# Shaping an antibody against a DUF2750 protein

The target is a DUF2750 domain-containing protein from Alteromonadaceae: MTQTFSDLIAMDAEQRAEYTFTALLSQGQLWGLTQKAVWAMLSAEGDACTPLFPDQQTAQHWSDVHFPGAKARAISLDELQNTLFSQWQPDEVMLMLFPVVREEDAIVVKIDEMQQAIAEEQAR

Its site is largely helical and rich in glutamate, with a hydrophobic patch formed by helix and strand residues.

The starting binder is an antibody Fv: VH: QVQLQQSGAELVRAGSSVKMSCKASGYDGIPQRMNWVKQRPGQGLEWIGYIGFIFGRASYNEKFKGKTTLTVDRSSSTAYMQLRSLTSEDAAVYFCARNGDVNDPYYYFAMDSWGQGTTLTVSS VL: DIQMTQTTSSLSASLGDRVTISCRASQDISKYLNWYQQKPDGTVKLLIYYASNLHSGVPSRFSGSGSGTDYSLTISNLEHEDIATYFCQQSFSRPYTFGGGTKLEIK

Here is the predicted structure of the unmutated complex.
């Protein structure tokens, strides 16, 4: 059964993170935000964070409020693991999983945490 | 079918701590979050909190924050609950209960598998 | 915190009867309401999720209904195995909360 947009944005922060992780593995992709070919970065407690989303609509809806002018861009699991994590890790970029407009809280994870979770699920 | 096997009954002295376990077997997907529920004799059910297996993040009922610590061992599919500073009010049966599939926006919020319960007796 | 009220704590009925167990939330919970059965031996099972969806393996004589603040569980054609305590639980907002339970006895 396909979840509606309203169902997705009503999720709590922990569920949004779990859903996004599950979507990455089942659909083979996530969505990030770019503006002029640069990944959107936010500051959270002094650390750079990039937001990631389970689909285009959730990404664009958040972007229209919090990062106007950015566009949603699909990221394959392969691109994420083999290119983007390597590019982001030296700057200690954190992953903000599925932020929503109605609240500021979202789960933020380290790239190492995400890599480990992916590896463990793929080995199962 | 997922089966949840809880550790055995405990008799523990007031003021001490106890740690009980809940092992999931029959796994058939990404591990869903694990809830813990308290039932005192002749009383209803109280939600203590849950913990996710993916990122190890716990959410607590405020009533239990100073009392409990939830942890997981992802590799063994086992969740743990530690209760500290035991009093007679902590004597109860404690259940673990697993949420439904994260991809179902309604089933996800239900506790679709329950352990058999762990009885805690507190001696003075 | 959202309070869940089951005003009937005990209910007695005959085999083959149809009974309805009520559950009221202190605020609108948008159908995020689940029903659980606890047998006399203490085992707990999910019956109904999201107010009206029958969990896999649950007999079709169980049904759920309601919206907003008012919900009910209906058991038709009562059988001996239905001797249990029935709990509603809201999953709309943390902390998740349960009703006080309705104990069903069959005479």
């Amino acid at each position: 059964m396909t979840q509606t947009f309203s169902d997705l944005i009503a999720m709590d922060a922990e569920q949004r993170a779990e859903y996004t992780f599950t979507a990455l593995l089942s659909q083979g992709q996530l969505w990030g935000l770019t503006q002029k070919a640069v990944w959107a970065m936010l500051s959270a407690e002094g650390d750079a964070c990039t937001p990631l989303f389970p689909d285009q609509q959730t990404a664009q809806h958040w972007s229209d409020v919090h990062f106007p002018g950015a566009k949603a861009r699909a990221i394959s699991l392969d691109e994420l693991q083999n290119t983007l994590f390597s590019q982001w890790q030296p700057d200690e970029v954190m992953l903000m999983l599925f932020p929503v407009v109605r609240e500021e809280d979202a789960i933020v994870v380290k790239i190492d945490e995400m890599q480990q979770a992916i590896a463990e699920e793929q080995a199962r | 079918q997922v089966q949840l096997q809880q550790s055995g009954a405990e008799l523990v002295r007031a003021g001490s701590s106890v740690k009980m376990s809940c092992k999931a077997s029959g796994y058939d997907g990404i591990p869903q979050r694990m809830n813990w529920v308290k039932q005192r004799p002749g009383q209803g059910l109280e939600w203590i909190g849950y913990i996710g297996f993916i990122f190890g993040r716990a959410s607590y009922n405020e009533k239990f924050k100073g009392k409990t610590t939830l942890t997981v061992d992802r590799s063994s599919s086992t969740a743990y609950m530690q209760l500290r500073s035991l009093t007679s009010e902590d004597a109860a049966v404690y259940f673990c209960a697993r949420n439904g599939d994260v991809n179902d926006p309604y089933y996800y919020f239900a506790m679709d598998s329950w352990g058999q319960g762990t009885t805690l007796t507190v001696s003075s | 915190d959202i309070q869940m009220t089951q005003t009937t704590s005990s209910l007695s009925a005959s085999l083959g009867d149809r009974v309805t167990i009520s559950c009221r939330a202190s605020q609108d919970i948008s159908k995020y309401l689940n029903w659980y059965q606890q047998k006399p031996d203490g085992t707990v099972k999910l019956l109904i999720y999201y107010a009206s969806n029958l969990h896999s393996g649950v007999p079709s004589r169980f049904s759920g209904s309601g919206s907003g603040t008012d919900y009910s569980l209906t058991i038709s054609n009562l059988e001996h195995e239905d001797i249990a305590t029935y709990f509603c639980q809201q999953s709309f907002s943390r902390p998740y909360t349960f009703g006080g339970g309705t104990k069903l006895e069959i005479k």

Binder residues are labelled heavy or light and numbered sequentially along each chain. All structures and binding effects here are computed, not measured. Each variant is compared with the template, the best design so far.

## Heavy Ile54Leu

Q: What does heavy Ile54Leu do in CDR-H2?

A: It ranks lower and is dropped. Leucine meets target Glu18 and Phe21 as isoleucine does, but neighbouring heavy Phe55 loses target Phe21. Side-chain shape may matter here even when size is conserved.

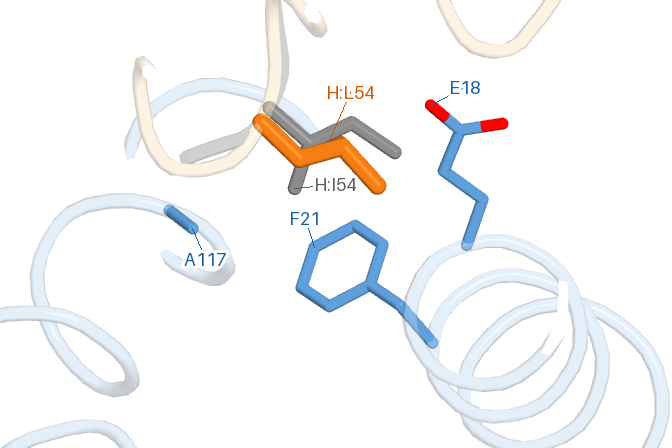
Heavy Ile54Leu, with the old side chain gray, the new one orange, and target Glu18, Phe21 and Ala117 blue. Only one of the repeated predictions is pictured each time, with dashes for its possible hydrogen bonds; a bond that most other predictions lack is treated as absent in the text.

## Heavy Pro105Leu

Q: How does heavy Pro105Leu fare in CDR-H3?

A: It brings a predicted loss, so the template stays. Proline rests against target Gln3, whereas leucine reaches Asp7 and Met11. Heavy Phe55 again loses target Phe21, which may offset the new packing.

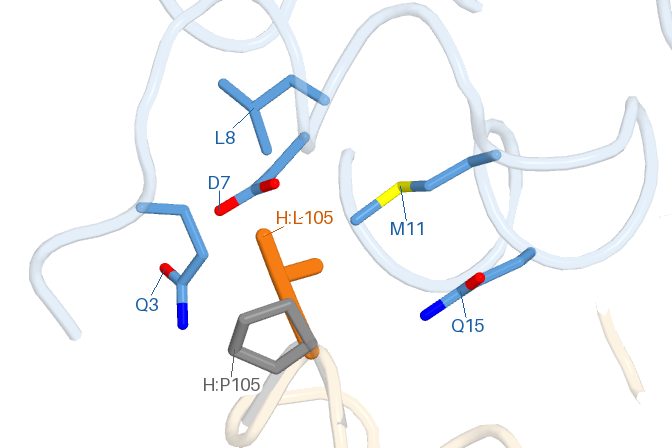
Heavy Pro105Leu beside target Gln3, Asp7 and Met11.

## Heavy Ile54Glu, Arg57Leu and Phe109Tyr

Q: What if heavy Ile54Glu and Arg57Leu in CDR-H2 join Phe109Tyr in CDR-H3?

A: The variant ranks far lower and is discarded. It cannot be placed reliably, so its contacts are unknown. In the template, heavy Arg57 forms a salt bridge with target Glu113, and heavy Phe109 lies against target Gln15. Removing that positive charge while adding a negative one near target Glu18 plausibly suits this acidic site poorly.

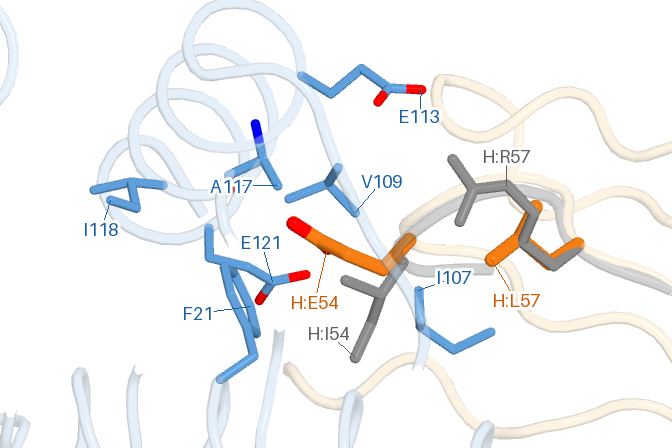
Heavy Arg57Leu and Ile54Glu laid onto the template's pose, near target Phe21, Ile107 and Glu113.

## Heavy Phe55Met, Arg57Gly and Ser59His

Q: How does CDR-H2 respond to heavy Phe55Met, Arg57Gly and Ser59His?

A: The predicted loss is large, and the template stands. Again, no dependable arrangement emerges. Gone are the arginine, a serine that grazes target Glu14, and the ring seated among target Ala17, Phe21, Leu97, Val109 and Met114. Their separate costs are unknown.

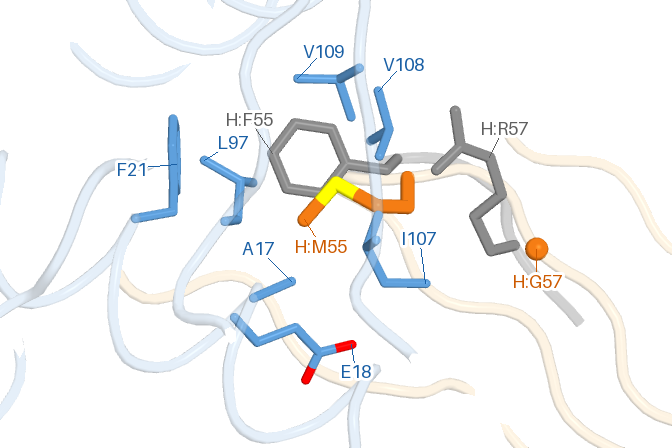
Heavy Phe55Met and Arg57Gly with target Phe21, Leu97, Ile107 and Val109.

## Heavy Gln32Tyr

Q: What follows from heavy Gln32Tyr in CDR-H1?

A: The modelled interaction gets stronger, and this variant becomes the template. Neither residue holds a lasting target contact, so the effect seems indirect. Heavy Val102 gains a backbone hydrogen bond to target Gln15. Meanwhile, heavy Tyr50 loses its hydrogen bond to target Asp12, and heavy Phe55 leaves target Ala17 and Phe21.

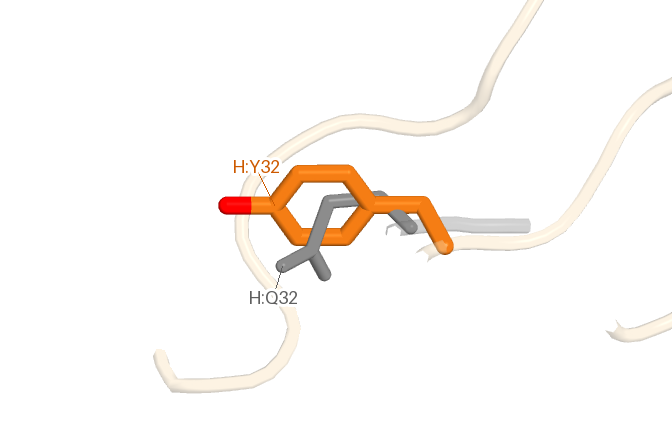
Heavy Gln32Tyr, with no target residue near enough to draw.

## Heavy Ile54Val, Arg57Gly and Phe109Ser

Q: What comes of smaller side chains in CDR-H2 and CDR-H3, with heavy Ile54Val, Arg57Gly and Phe109Ser?

A: They are predicted to destabilize the complex greatly and are not kept. Valine retains target Phe21 but loses Glu18. Glycine gives up the salt bridge to target Glu113 and a hydrogen bond to the Val108 backbone, while serine loses target Gln15. Heavy Phe55 regains target Ala17 and Phe21, apparently too little compensation.

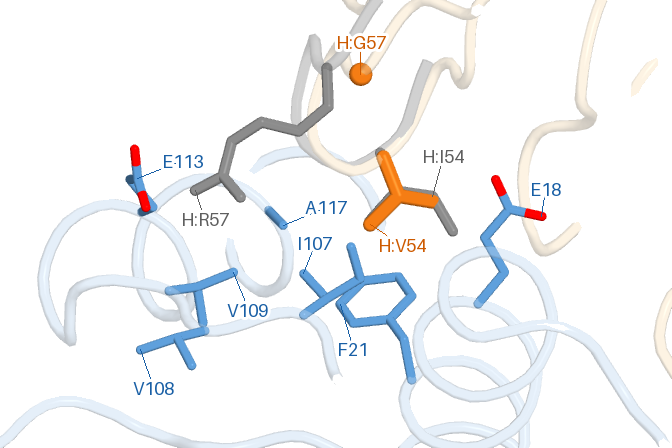
Heavy Ile54Val and Arg57Gly near target Glu18, Phe21, Val108 and Glu113.

## Heavy Pro105Leu with Tyr32 present

Q: How does heavy Pro105Leu behave on this template?

A: It is far inferior by the score and is set aside. Proline now lies against target Asp7, which leucine exchanges for Met11. That swap hardly explains so large a drop.

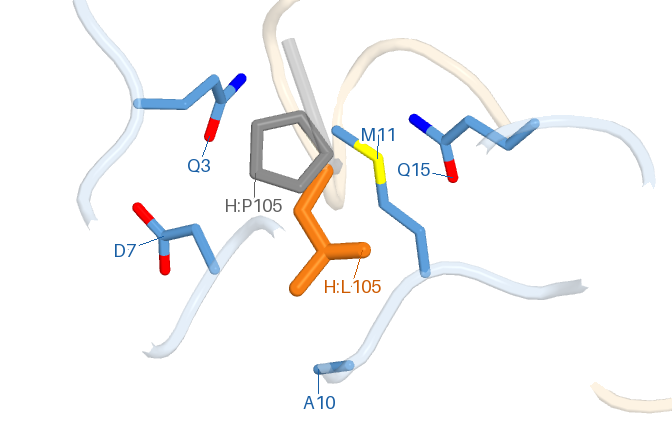
Heavy Pro105Leu with target Asp7, Ala10 and Met11.

## Heavy Tyr50Thr, Pro105Leu and Phe109His

Q: What if heavy Pro105Leu comes with Phe109His in the same loop and Tyr50Thr in CDR-H2?

A: A large predicted gain makes this the template. Leucine keeps proline's contact with target Asp7 and adds the nonpolar Ala10 and Met11. Histidine only brushes target Asp12 and Gln15, where phenylalanine presses against Gln15. Threonine, like tyrosine, skims target Glu14. Salt bridges form from heavy Arg33 to target Glu14 and from heavy framework Arg74 to target Glu121.

The smaller side chains may let the interface settle so that leucine fits, but no single mutation can take the credit.

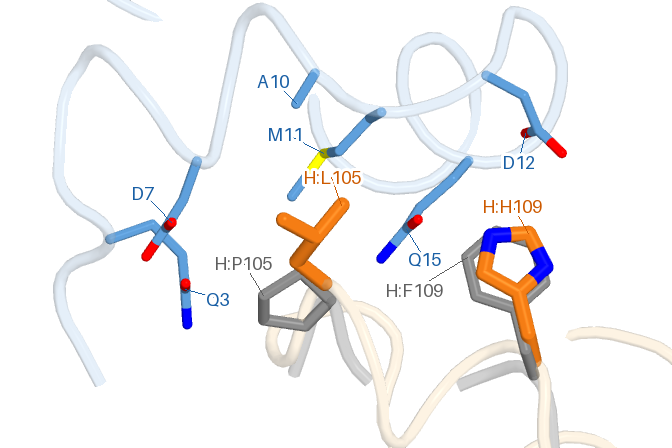
Heavy Pro105Leu and Phe109His beside target Asp7, Ala10, Met11 and Gln15.

## Heavy Arg57Lys, Asp101Asn and Asn103Leu

Q: Where does heavy Arg57Lys lead when paired with Asp101Asn and Asn103Leu in CDR-H3?

A: The modelled interaction gets much weaker, and the template stays. Lysine keeps the salt bridge to target Glu113 but loses arginine's hydrogen bond to the Val108 backbone. Heavy Asn101 loses a faint contact with target Gln15, while heavy Leu103 keeps target Gln3 and Tyr19 and adds Met1. Charge alone may not replace arginine, although that mutation is not isolated.

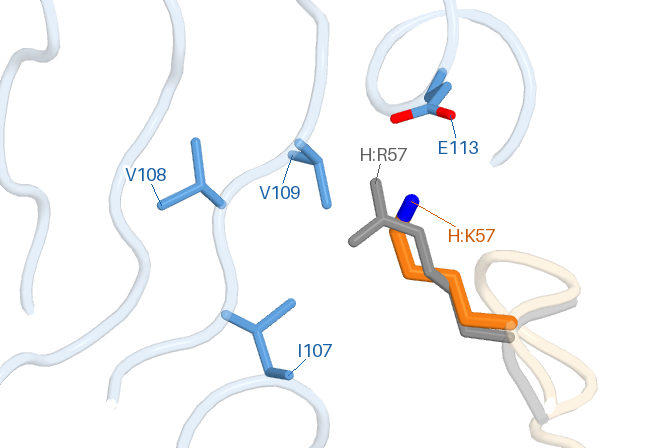
Heavy Arg57Lys near target Val108 and Glu113.

## Heavy Ile30Ser, Gly52Asn and Arg57Trp

Q: What about heavy Ile30Ser in CDR-H1 with Gly52Asn and Arg57Trp in CDR-H2?

A: This variant ranks lower and is dropped. Serine loses isoleucine's packing against target Arg124. Asparagine hydrogen-bonds to target Glu18, which glycine scarcely reaches. Tryptophan covers target Ile107 and Val109 but gives up arginine's polar links to Val108 and Glu113. The losses seem to outweigh the additions.

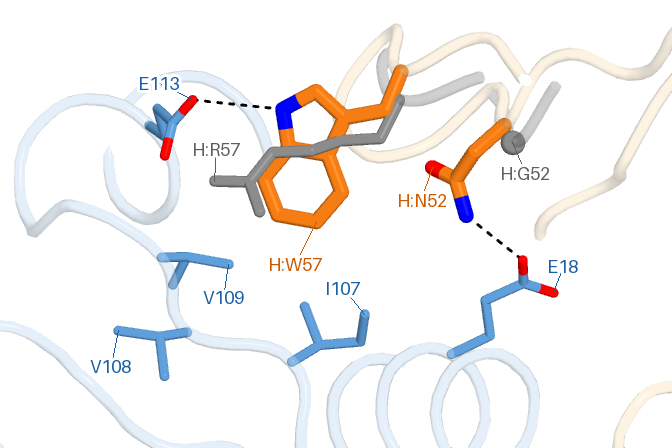
Heavy Arg57Trp and Gly52Asn with target Glu18, Ile107, Val109 and Glu113.

## Heavy Tyr32Pro

Q: How does heavy Tyr32Pro compare in CDR-H1?

A: The ranking is essentially unchanged, so tyrosine stays. Its glancing contacts with target Glu18 and Thr22 disappear. Heavy Ile30 shifts from target Arg124 to Phe21 and Glu121, and heavy Arg33 moves its packing from target Glu14 to Glu18. The aromatic ring itself appears dispensable.

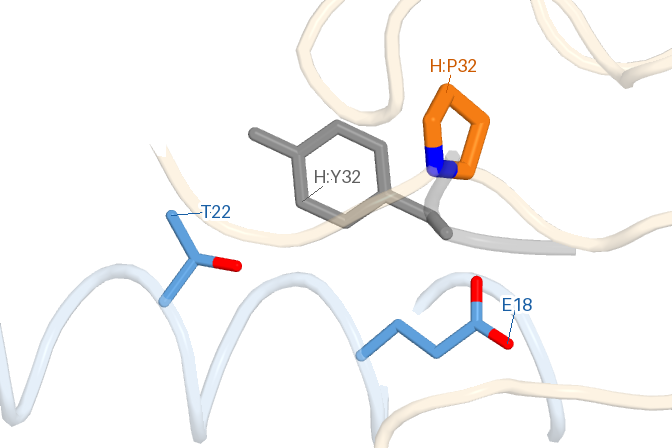
Heavy Tyr32Pro beside target Glu18 and Thr22.

## Heavy Tyr108Asp

Q: What does heavy Tyr108Asp do in CDR-H3?

A: It is predicted to destabilize the complex sharply and is discarded. Tyrosine lies against target Gln15 and Glu18 and hydrogen-bonds to the latter. Aspartate hardly reaches Gln15, and nearby target acids probably repel it. The salt bridge from heavy Arg33 to target Glu14 also goes.

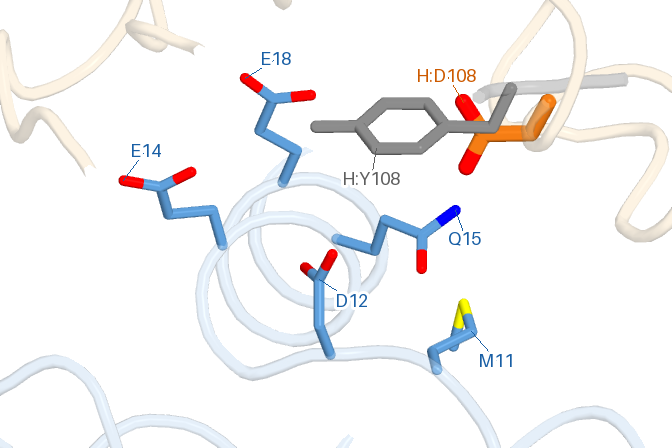
Heavy Tyr108Asp among target Glu14, Gln15 and Glu18.

## Heavy Pro31Leu

Q: How does heavy Pro31Leu fare in CDR-H1?

A: It is superior by the score and becomes the template. Neither residue contacts the target consistently, but removing proline's backbone constraint may let the loop resettle. Heavy Tyr27 gains a hydrogen bond to target Arg124, and heavy Ile30 moves from that arginine to target Phe21 and Thr22. A close approach of like charges, heavy Arg74 and target Arg124, also disappears.

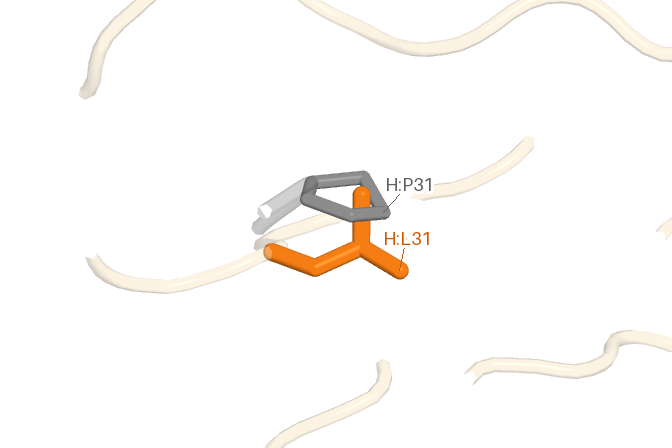
Heavy Pro31Leu, with no target residue close enough to show.

## Heavy Tyr108Met

Q: What happens in CDR-H3 with heavy Tyr108Met?

A: A large predicted loss leaves tyrosine in place. Methionine meets target Met11 and Gln15 but loses the packing and hydrogen bond at Glu18. Heavy Val102 and Asn103 lose backbone hydrogen bonds to target Gln15 and Gln3, respectively. Both acidic and nonpolar replacements fall short, suggesting that tyrosine's hydroxyl-bearing ring matters.

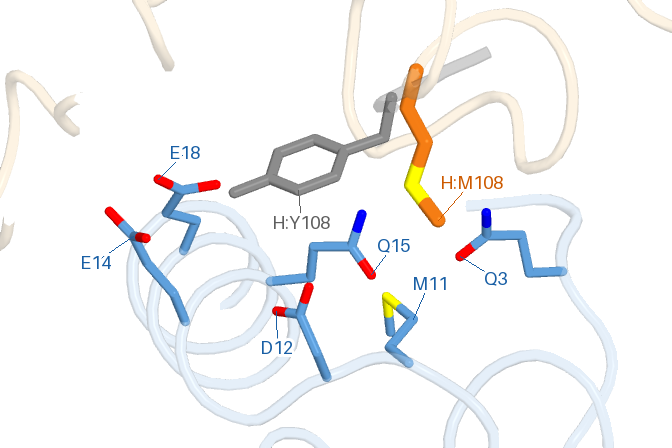
Heavy Tyr108Met with target Met11, Gln15 and Glu18.

## Heavy Phe55Tyr

Q: What does the added hydroxyl of heavy Phe55Tyr do in CDR-H2?

A: The modelled interaction gets weaker, so phenylalanine stays. The ring keeps target Leu97 and Val109 but loses Met114. A polar group is probably awkward in this hydrophobic patch.

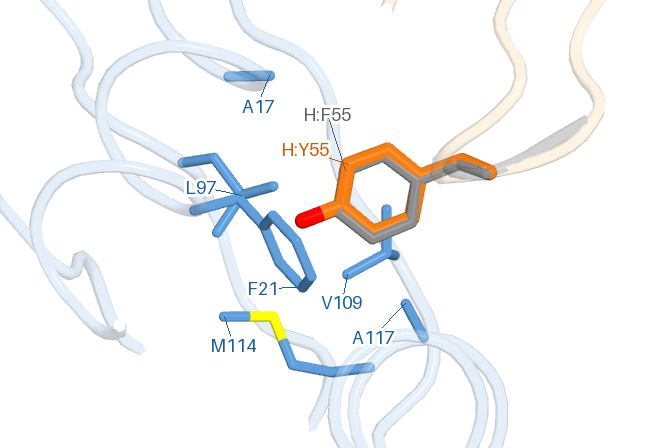
Heavy Phe55Tyr near target Leu97, Val109 and Met114.

## Light Arg94Phe

Q: What is the effect of light Arg94Phe in CDR-L3?

A: It ranks lower and is not kept. Arginine forms a salt bridge with target Glu14, whereas phenylalanine finds no stable partner. Losing that charge pair is the likely cost, even though heavy Gly29 gains a backbone hydrogen bond to target Arg124.

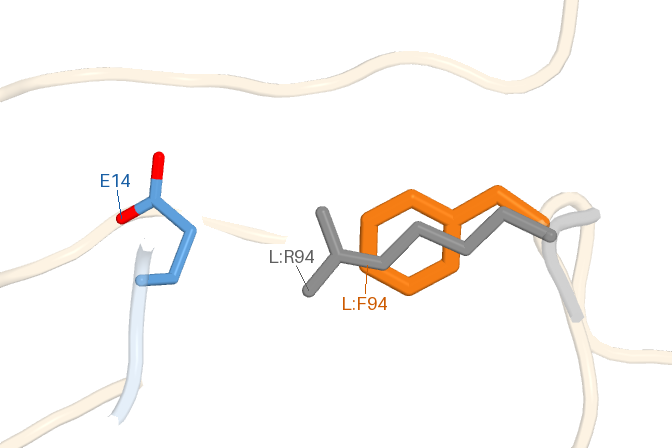
Light Arg94Phe beside target Glu14.

## Heavy Pro31Leu, Gln32Tyr, Tyr50Thr, Pro105Leu and Phe109His together

The best design carries these five mutations, ranks far higher than the start and has a confidently predicted interface.

Its sequence is: VH: QVQLQQSGAELVRAGSSVKMSCKASGYDGILYRMNWVKQRPGQGLEWIGTIGFIFGRASYNEKFKGKTTLTVDRSSSTAYMQLRSLTSEDAAVYFCARNGDVNDLYYYHAMDSWGQGTTLTVSS VL: DIQMTQTTSSLSASLGDRVTISCRASQDISKYLNWYQQKPDGTVKLLIYYASNLHSGVPSRFSGSGSGTDYSLTISNLEHEDIATYFCQQSFSRPYTFGGGTKLEIK

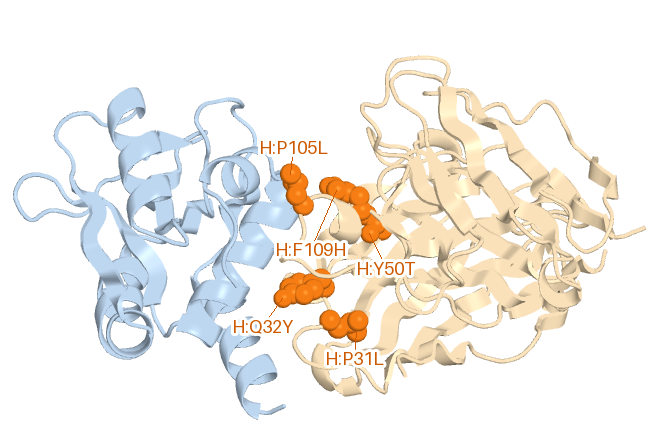
The final complex, with the target pale blue, the binder pale orange and side chains that differ from the start as orange spheres.

## What this target wants

The predictions favor positive side chains facing the target's glutamates: heavy Arg33 at Glu14 and Glu18, heavy Arg57 at Glu113, heavy Arg74 at Glu120, and light Arg94 at Glu14.

They also favor well-fitted nonpolar packing, with heavy Ile30 and Ile54 against target Phe21 and heavy Phe55 among target Leu97, Val109 and Met114. In CDR-H3, heavy Val102 covers target Glu18, Tyr19 and Thr22, while heavy Tyr108 offers target Glu18 both a ring and a hydrogen bond. Heavy Leu105 is favored only alongside Thr50 and His109 in these variants. Heavy Leu31 and Tyr32 may act mainly through loop shape, although Tyr32 ends up against target Glu18 and hydrogen-bonded to Thr22.

The predictions argue against replacing heavy Tyr108, reshaping heavy Ile54, adding a hydroxyl to heavy Phe55 or removing the charge of light Arg94. Every variant lacking heavy Arg57 also ranks lower, though each carries other mutations too.